The target is the TFIIS central domain of the transcription factor S-II-related protein from Acanthamoeba polyphaga mimivirus. The site is a largely helical surface with short connecting loops, where aromatic and aliphatic side chains lie among asparagines and charged residues. The binder is a nanobody (VHH). Every structure and every effect on binding described here is computed, and none is measured.

The target sequence is: ISDKEREIVIEQLLEFFPKKKNCKDIEKGIYDFTKQYCKSDNSYLRLAQAIYIDCAKNIMFNLKDENNHTIKKIKKLIDKNKYNAYNLAFLNPEELNKDNWIKIIARKQMTEETLNQMATV

The starting nanobody is: QWQLVESGGGLVQAGGSLRLSCTASGFDLSYFDMGWYRQTAGNEREWVAFIFTYGDTEYADSVKGRFTISRDNAKNTVYLQMNSLKPEDTAVYYCATLVGLSRRVGSWGQGTPVTVSS

In silico complex, binder last:
Amino acid sequence: ISDKEREIVIEQLLEFFPKKKNCKDIEKGIYDFTKQYCKSDNSYLRLAQAIYIDCAKNIMFNLKDENNHTIKKIKKLIDKNKYNAYNLAFLNPEELNKDNWIKIIARKQMTEETLNQMATV
Amino acid sequence: QWQLVESGGGLVQAGGSLRLSCTASGFDLSYFDMGWYRQTAGNEREWVAFIFTYGDTEYADSVKGRFTISRDNAKNTVYLQMNSLKPEDTAVYYCATLVGLSRRVGSWGQGTPVTVSS
Repeated sequence: ISDKEREIVIEQLLEFFPKKKNCKDIEKGIYDFTKQYCKSDNSYLRLAQAIYIDCAKNIMFNLKDENNHTIKKIKKLIDKNKYNAYNLAFLNPEELNKDNWIKIIARKQMTEETLNQMATV
Repeated sequence: QWQLVESGGGLVQAGGSLRLSCTASGFDLSYFDMGWYRQTAGNEREWVAFIFTYGDTEYADSVKGRFTISRDNAKNTVYLQMNSLKPEDTAVYYCATLVGLSRRVGSWGQGTPVTVSS
């Protein structure tokens, strides 16, 4: 992952966070997460870039989602220095968007119940 | 790679004091909320103390006023000062990183045993 790519991600995060330090901390978290996910330098070069970009895109996707109340709460805490921005890259999907995962789980349970009723009959 | 290493455990008489240390290697501890947990044989790990990145602390009722959690970011280390120790404080003590608003444990240390004799 090049220094230029890292600076681009930091600049993109400025749309969401007024303090550049938070943008740098989020990017540092994405970078460190990618390194921990990858096991070796030579075999991971292209994989590391893809994981880095995917992590950055996932964070920004959640930040753009007006219906994501979970990340809006986290963003407010980060803006008030009550939560460390670095940690965004380490959150599970349900920690980034709790409401979306609740809806998906509920829909899946309904489908399973319907299928079980059909199989019993 | 990323490791948490506890130290400072041992045998101490009731009423005594110990200071536990937890040093991170491979990552910067200042980015994480941190916690101490303890575990007695046959039981689940229970939280003891939390320290948040912005300095706030929380303690389990059983240790309030006796234990103090602190951090030294320059040494990449979190401490647990344990005073007025009781036999019921006997456990293996673990440090942990905390992630998210739910305070999910991200990583555990190896543990350091503490025995408080009467």

Residues are numbered sequentially along each chain, without an antibody numbering scheme. In the starting model, the binder's framework residue Trp2 rests on target Gln36 and Phe90, while Tyr31 and Phe32 of CDR1 meet target Tyr86. CDR2 lies along the target loop bearing Lys82 and Asn84. In CDR3, the Gly100 backbone hydrogen bonds to target Tyr83, and Arg104 pairs with target Glu95. Each mutant is made from, and compared with, the best design so far, called the template.

What does Tyr54Met do in CDR2, where the tyrosine leans on target Lys82? It is predicted to be deleterious, and the template stays as it is. The methionine spreads across target Asn81, Lys82, Tyr83 and Asn84, and binder Tyr31 adds a backbone hydrogen bond to Asn84. These wider contacts do not explain the loss, but a rigid aromatic ring may suit this loop better than a flexible chain.

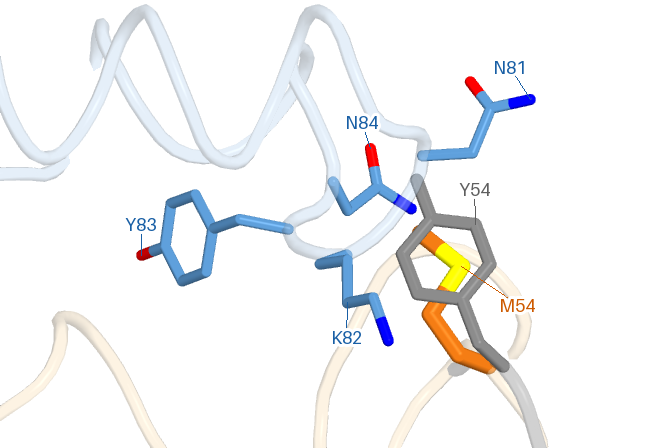
Tyr54Met is shown with the old side chain in gray, the new one in orange, and target Asn81, Lys82, Tyr83 and Asn84 in blue. Here and below, any dashes link polar atoms that lie close in one sampled model; the text follows the consensus of the predictions, so the two can differ.

In CDR3, Ser102 only grazes target Glu95, so what follows from Ser102Asp? The substitution is predicted to be slightly beneficial and joins the template. The aspartate forms a salt bridge with target Lys98. This charge pair may help, though the small gain suggests a minor role at most.

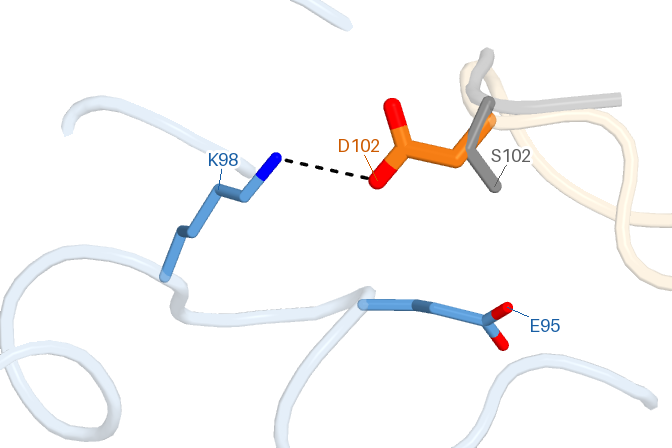
Ser102Asp is shown with target Glu95 and Lys98.

Val99, also in CDR3, sits against target Phe90 and Leu91. How does Val99Leu fare? The prediction is again slightly beneficial, and the leucine is carried forward. It contacts target Asn87 and Phe90, while binder Leu101 gives up its contacts with target Leu77 and Tyr83. Leucine is longer and branches farther from the backbone, which may fit this patch a little better.

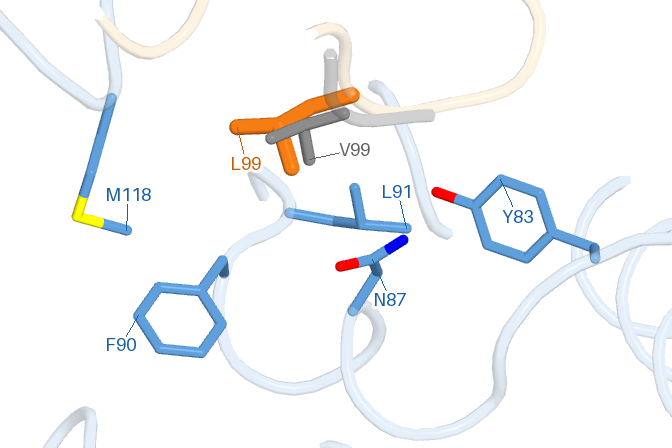
Val99Leu appears among target Tyr83, Asn87, Phe90, Leu91 and Met118.

What happens when Leu101Ser replaces the CDR3 leucine that lies on target Lys73 and Ile74? This mutant is predicted to be strongly deleterious and is set aside. The nanobody shifts, leaving the serine just brushing target Leu91 and Glu95. Binder Trp2 loses its hydrogen bond to target Gln36 and its contact with Phe90. The backbone of binder Tyr31 trades target Asn87 for Asn84, which binder Asp33 also engages. The leucine probably anchors CDR3 on nonpolar surface that a small polar residue cannot cover.

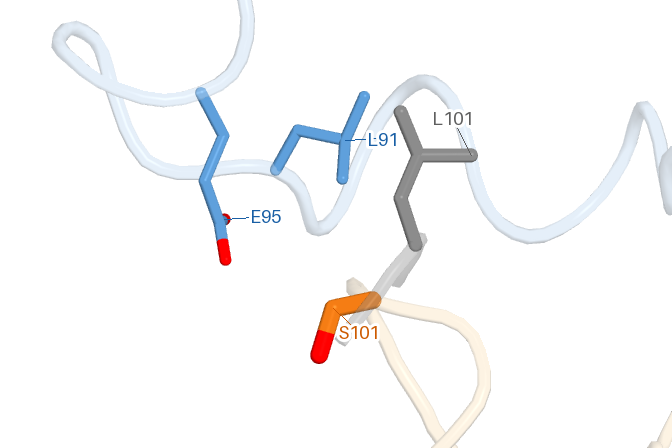
Leu101Ser is shown near target Leu91 and Glu95, with the old binder overlaid on the new pose.

Binder Leu99 touches target Asn87 and Phe90, and binder Asp102 pairs with target Lys98. What if Leu99Ile and Asp102Gly are made together? The pair is predicted to be strongly deleterious, so neither is kept. In a shifted pose, the isoleucine retains only Phe90, and the glycine merely skims target Glu95, Thr111 and Leu115. Binder Trp2 loses its Gln36 hydrogen bond and Phe90 contact and meets target Asp32, while CDR1 again turns from Asn87 to Asn84. Altered branching, a lost charge pair or a looser backbone could each contribute, and this mutant cannot separate them.

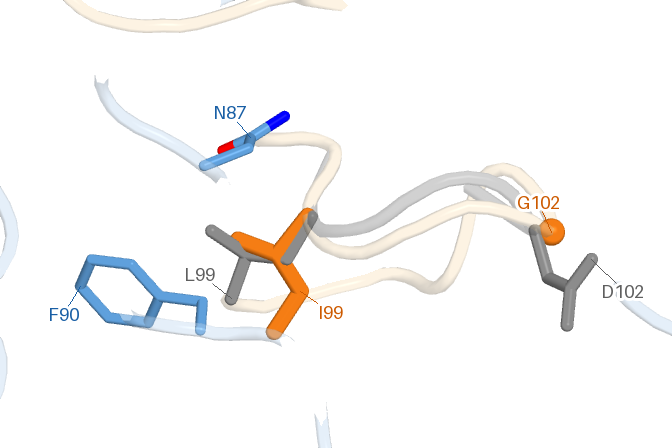
Leu99Ile and Asp102Gly are shown with target Asn87 and Phe90, the old binder overlaid on the new pose.

Back in CDR2, where Thr53 rests against target Asn84, what is the effect of Thr53Glu? It is predicted to be deleterious, and threonine stays. The glutamate keeps the contact and even adds a hydrogen bond to Asn84, so the contacts do not account for the result. One possibility is that partly burying a long, charged side chain costs more than the bond repays.

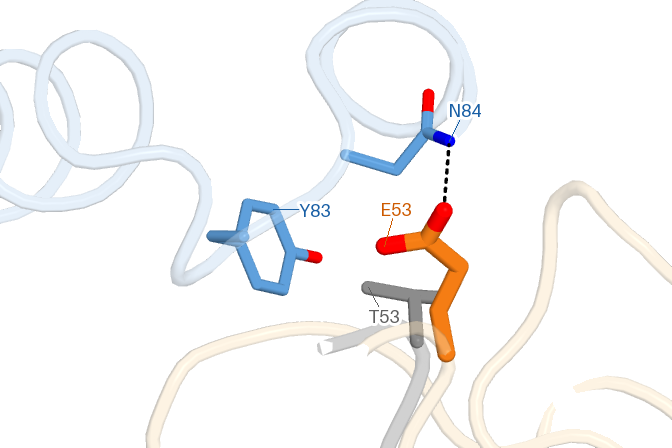
Thr53Glu appears beside target Tyr83 and Asn84.

How does the design respond to Ser107Pro, at a CDR3 position with no lasting target contact? The predicted effect is strongly deleterious, and the serine is retained. The mutant cannot be placed reliably on the target, so there are no new contacts to read. Proline restricts the backbone and removes an amide hydrogen, which may distort the base of CDR3.

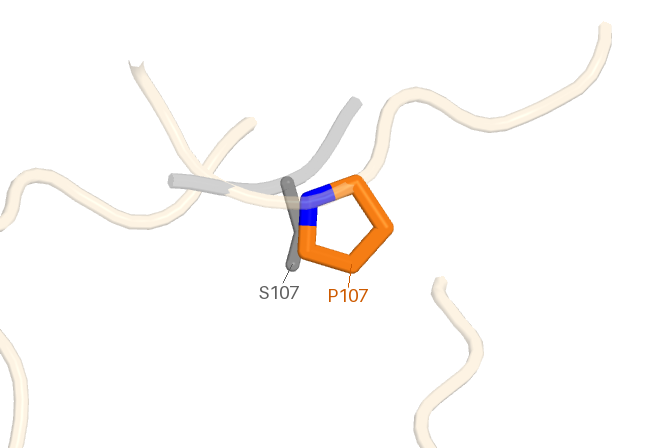
Ser107Pro is shown with the old binder overlaid on the new pose and no target residue near enough to draw.

Asp33 in CDR1 lightly touches target Tyr83, while binder Leu99 lies against target Asn87 and Phe90. What comes of combining Asp33Pro with Leu99Val? This mutant is predicted to be strongly deleterious and is dropped. It yields no trustworthy binding geometry. Since valine at 99 is only slightly behind leucine in the earlier comparison, a proline disturbing CDR1 is the likelier cause, although it is not tested alone.

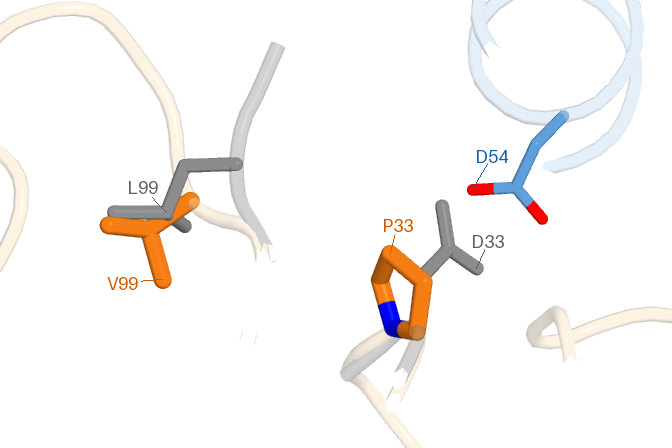
Asp33Pro and Leu99Val are shown with target Asp54, the old binder overlaid on the new pose.

What about Phe52Gly with Thr53Ser in CDR2, where the phenylalanine makes no persistent target contact and the threonine meets target Asn84? Together they are predicted to be beneficial, and both enter the template. Gly52 still has no stable partner on the target, and Ser53 stays on Asn84. The pose shifts, however, and binder Tyr54 now reaches target Asn81, Tyr83 and Asn84, while binder Tyr31 leaves target Lys28. Less bulk may let CDR2 settle against the target loop, but neither substitution can be credited alone.

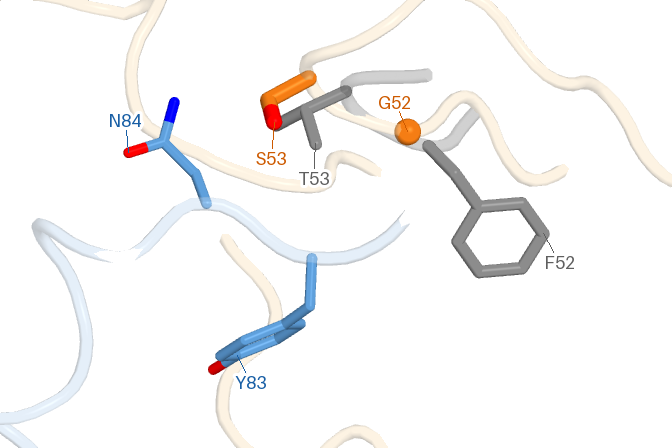
Phe52Gly and Thr53Ser appear with target Tyr83 and Asn84.

Ser30 in CDR1 makes only glancing contact with target Asn84. What does Ser30Tyr bring? It is predicted to be neutral, leaving the template unchanged. The tyrosine hardly engages target Lys21 and Asn84, although neighboring Tyr31 gains contacts with target Lys28 and Asn84. Position 30 seems to lie on the rim, where a ring finds little to cover.

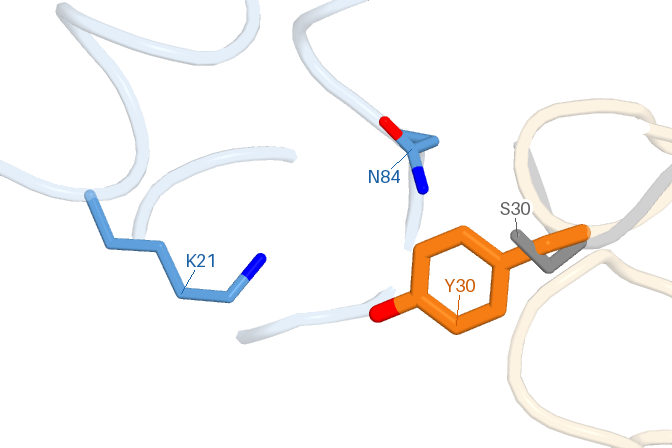
Ser30Tyr is shown with target Lys21 and Asn84.

With binder Ser53 on target Asn84 and binder Leu99 on target Asn87 and Phe90, how do Ser53Thr and Leu99Ala fare together? The combination is predicted to be strongly deleterious and is not adopted. The threonine keeps Asn84, but the alanine scarcely reaches target Tyr83, Asn87, Leu91 and Glu95. Binder Tyr31 and Phe32 pick up target Lys28 and Asn87, respectively. Lost nonpolar packing at 99 is a plausible cause, though the threonine may share the responsibility.

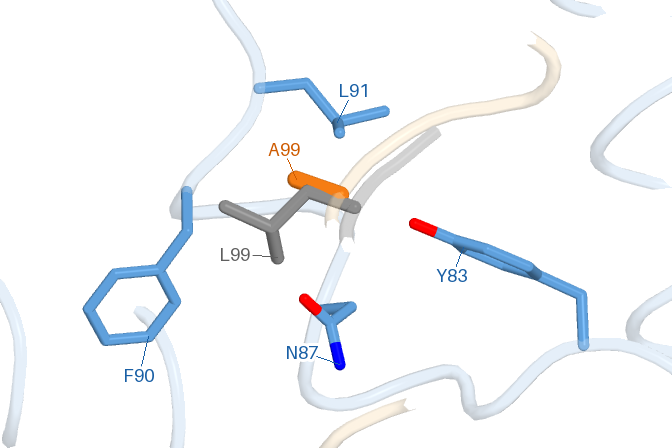
Leu99Ala appears among target Tyr83, Asn87, Phe90 and Leu91.

What if Asp102Trp puts a large aromatic ring in place of the binder's salt bridge to target Lys98? The exchange is predicted to be neutral, and aspartate remains. The tryptophan lies against target Thr70, Glu95 and Lys98. Binder Trp2 also reaches target Val121, and binder Tyr31 reaches target Lys28 and Asn84. The new packing may offset the lost charge pair, or neither may matter much.

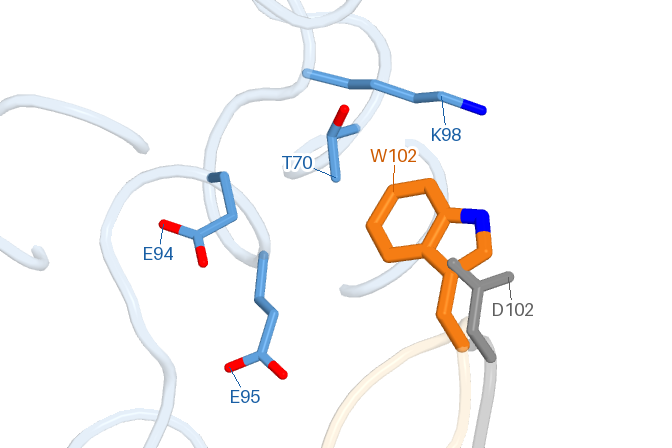
Asp102Trp is shown with target Thr70, Glu94, Glu95 and Lys98.

And what if Asp102Gly, on its own, removes the side chain that pairs with target Lys98? This too is predicted to be neutral, and the template stands. The glycine holds no steady target contact, and binder Leu99 loses target Asn87. Meanwhile, binder Gln1 hydrogen bonds to target Lys39, and binder Tyr31 again meets Lys28 and Asn84. The salt bridge therefore looks dispensable. That casts suspicion on Leu99Ile in the earlier double mutant, although the two templates differ in CDR2.

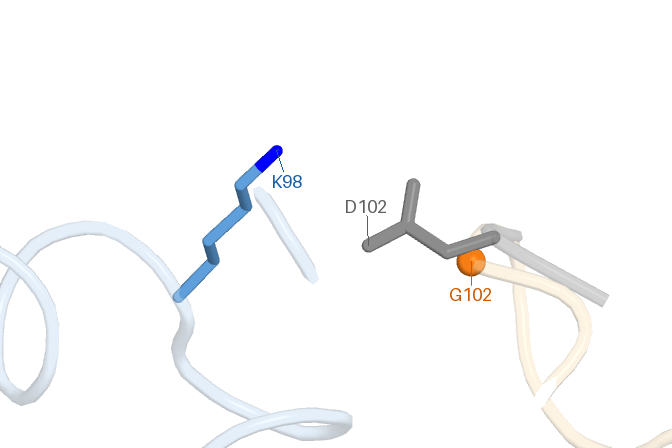
Asp102Gly appears beside target Lys98.

Binder Leu101 still rests on target Lys73 and Ile74. How does Leu101Gln, similar in size but polar, compare? It is predicted to be deleterious, so leucine is kept. The glutamine touches Lys73 and hydrogen bonds to it, but loses Ile74. Binder Arg104 also loses its packing against target Glu95, while binder Tyr31 gains target Lys28 and Asn84. Taken with the serine mutant, this suggests that position 101 needs nonpolar contact, which a hydrogen bond does not replace.

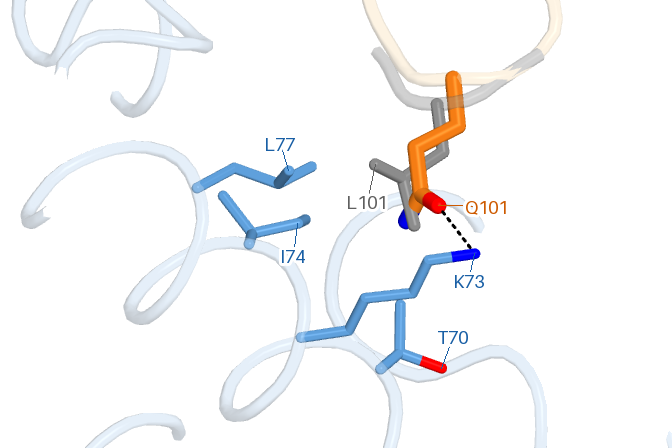
Leu101Gln is shown with target Thr70, Lys73, Ile74 and Leu77.

The best design overall carries Phe52Gly, Thr53Ser, Val99Leu and Ser102Asp. Together they are predicted to be strongly beneficial relative to the start, and the interface is modelled with confidence.

Its sequence is: QWQLVESGGGLVQAGGSLRLSCTASGFDLSYFDMGWYRQTAGNEREWVAFIGSYGDTEYADSVKGRFTISRDNAKNTVYLQMNSLKPEDTAVYYCATLLGLDRRVGSWGQGTPVTVSS

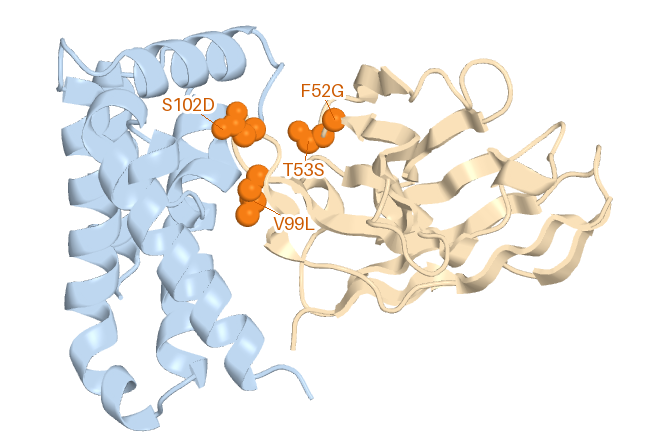
The whole final complex is shown with the target in pale blue, the binder in pale orange, and the side chains that differ from the start as orange spheres.

For this target, the predictions favor a CDR3 with leucine at 99, against target Asn87 and Phe90, and leucine at 101, against target Lys73 and Ile74. In CDR2 they favor the small pair Gly52 and Ser53 beside an aromatic Tyr54, which covers the target loop from Asn81 to Asn84. Binder Trp2, Tyr31 and Phe32 supply further aromatic packing, Gly100 a backbone hydrogen bond and Arg104 a salt bridge to target Glu95, though none of these is varied. Binder position 102 is tolerant, with aspartate slightly ahead of serine and about level with tryptophan and glycine, and position 30 accepts serine or tyrosine.

The predictions disfavor polar residues at binder position 101, methionine at 54, glutamate at 53 and proline at 107. Proline at 33 and alanine or isoleucine at 99 also look best avoided, though that evidence comes only from double mutants.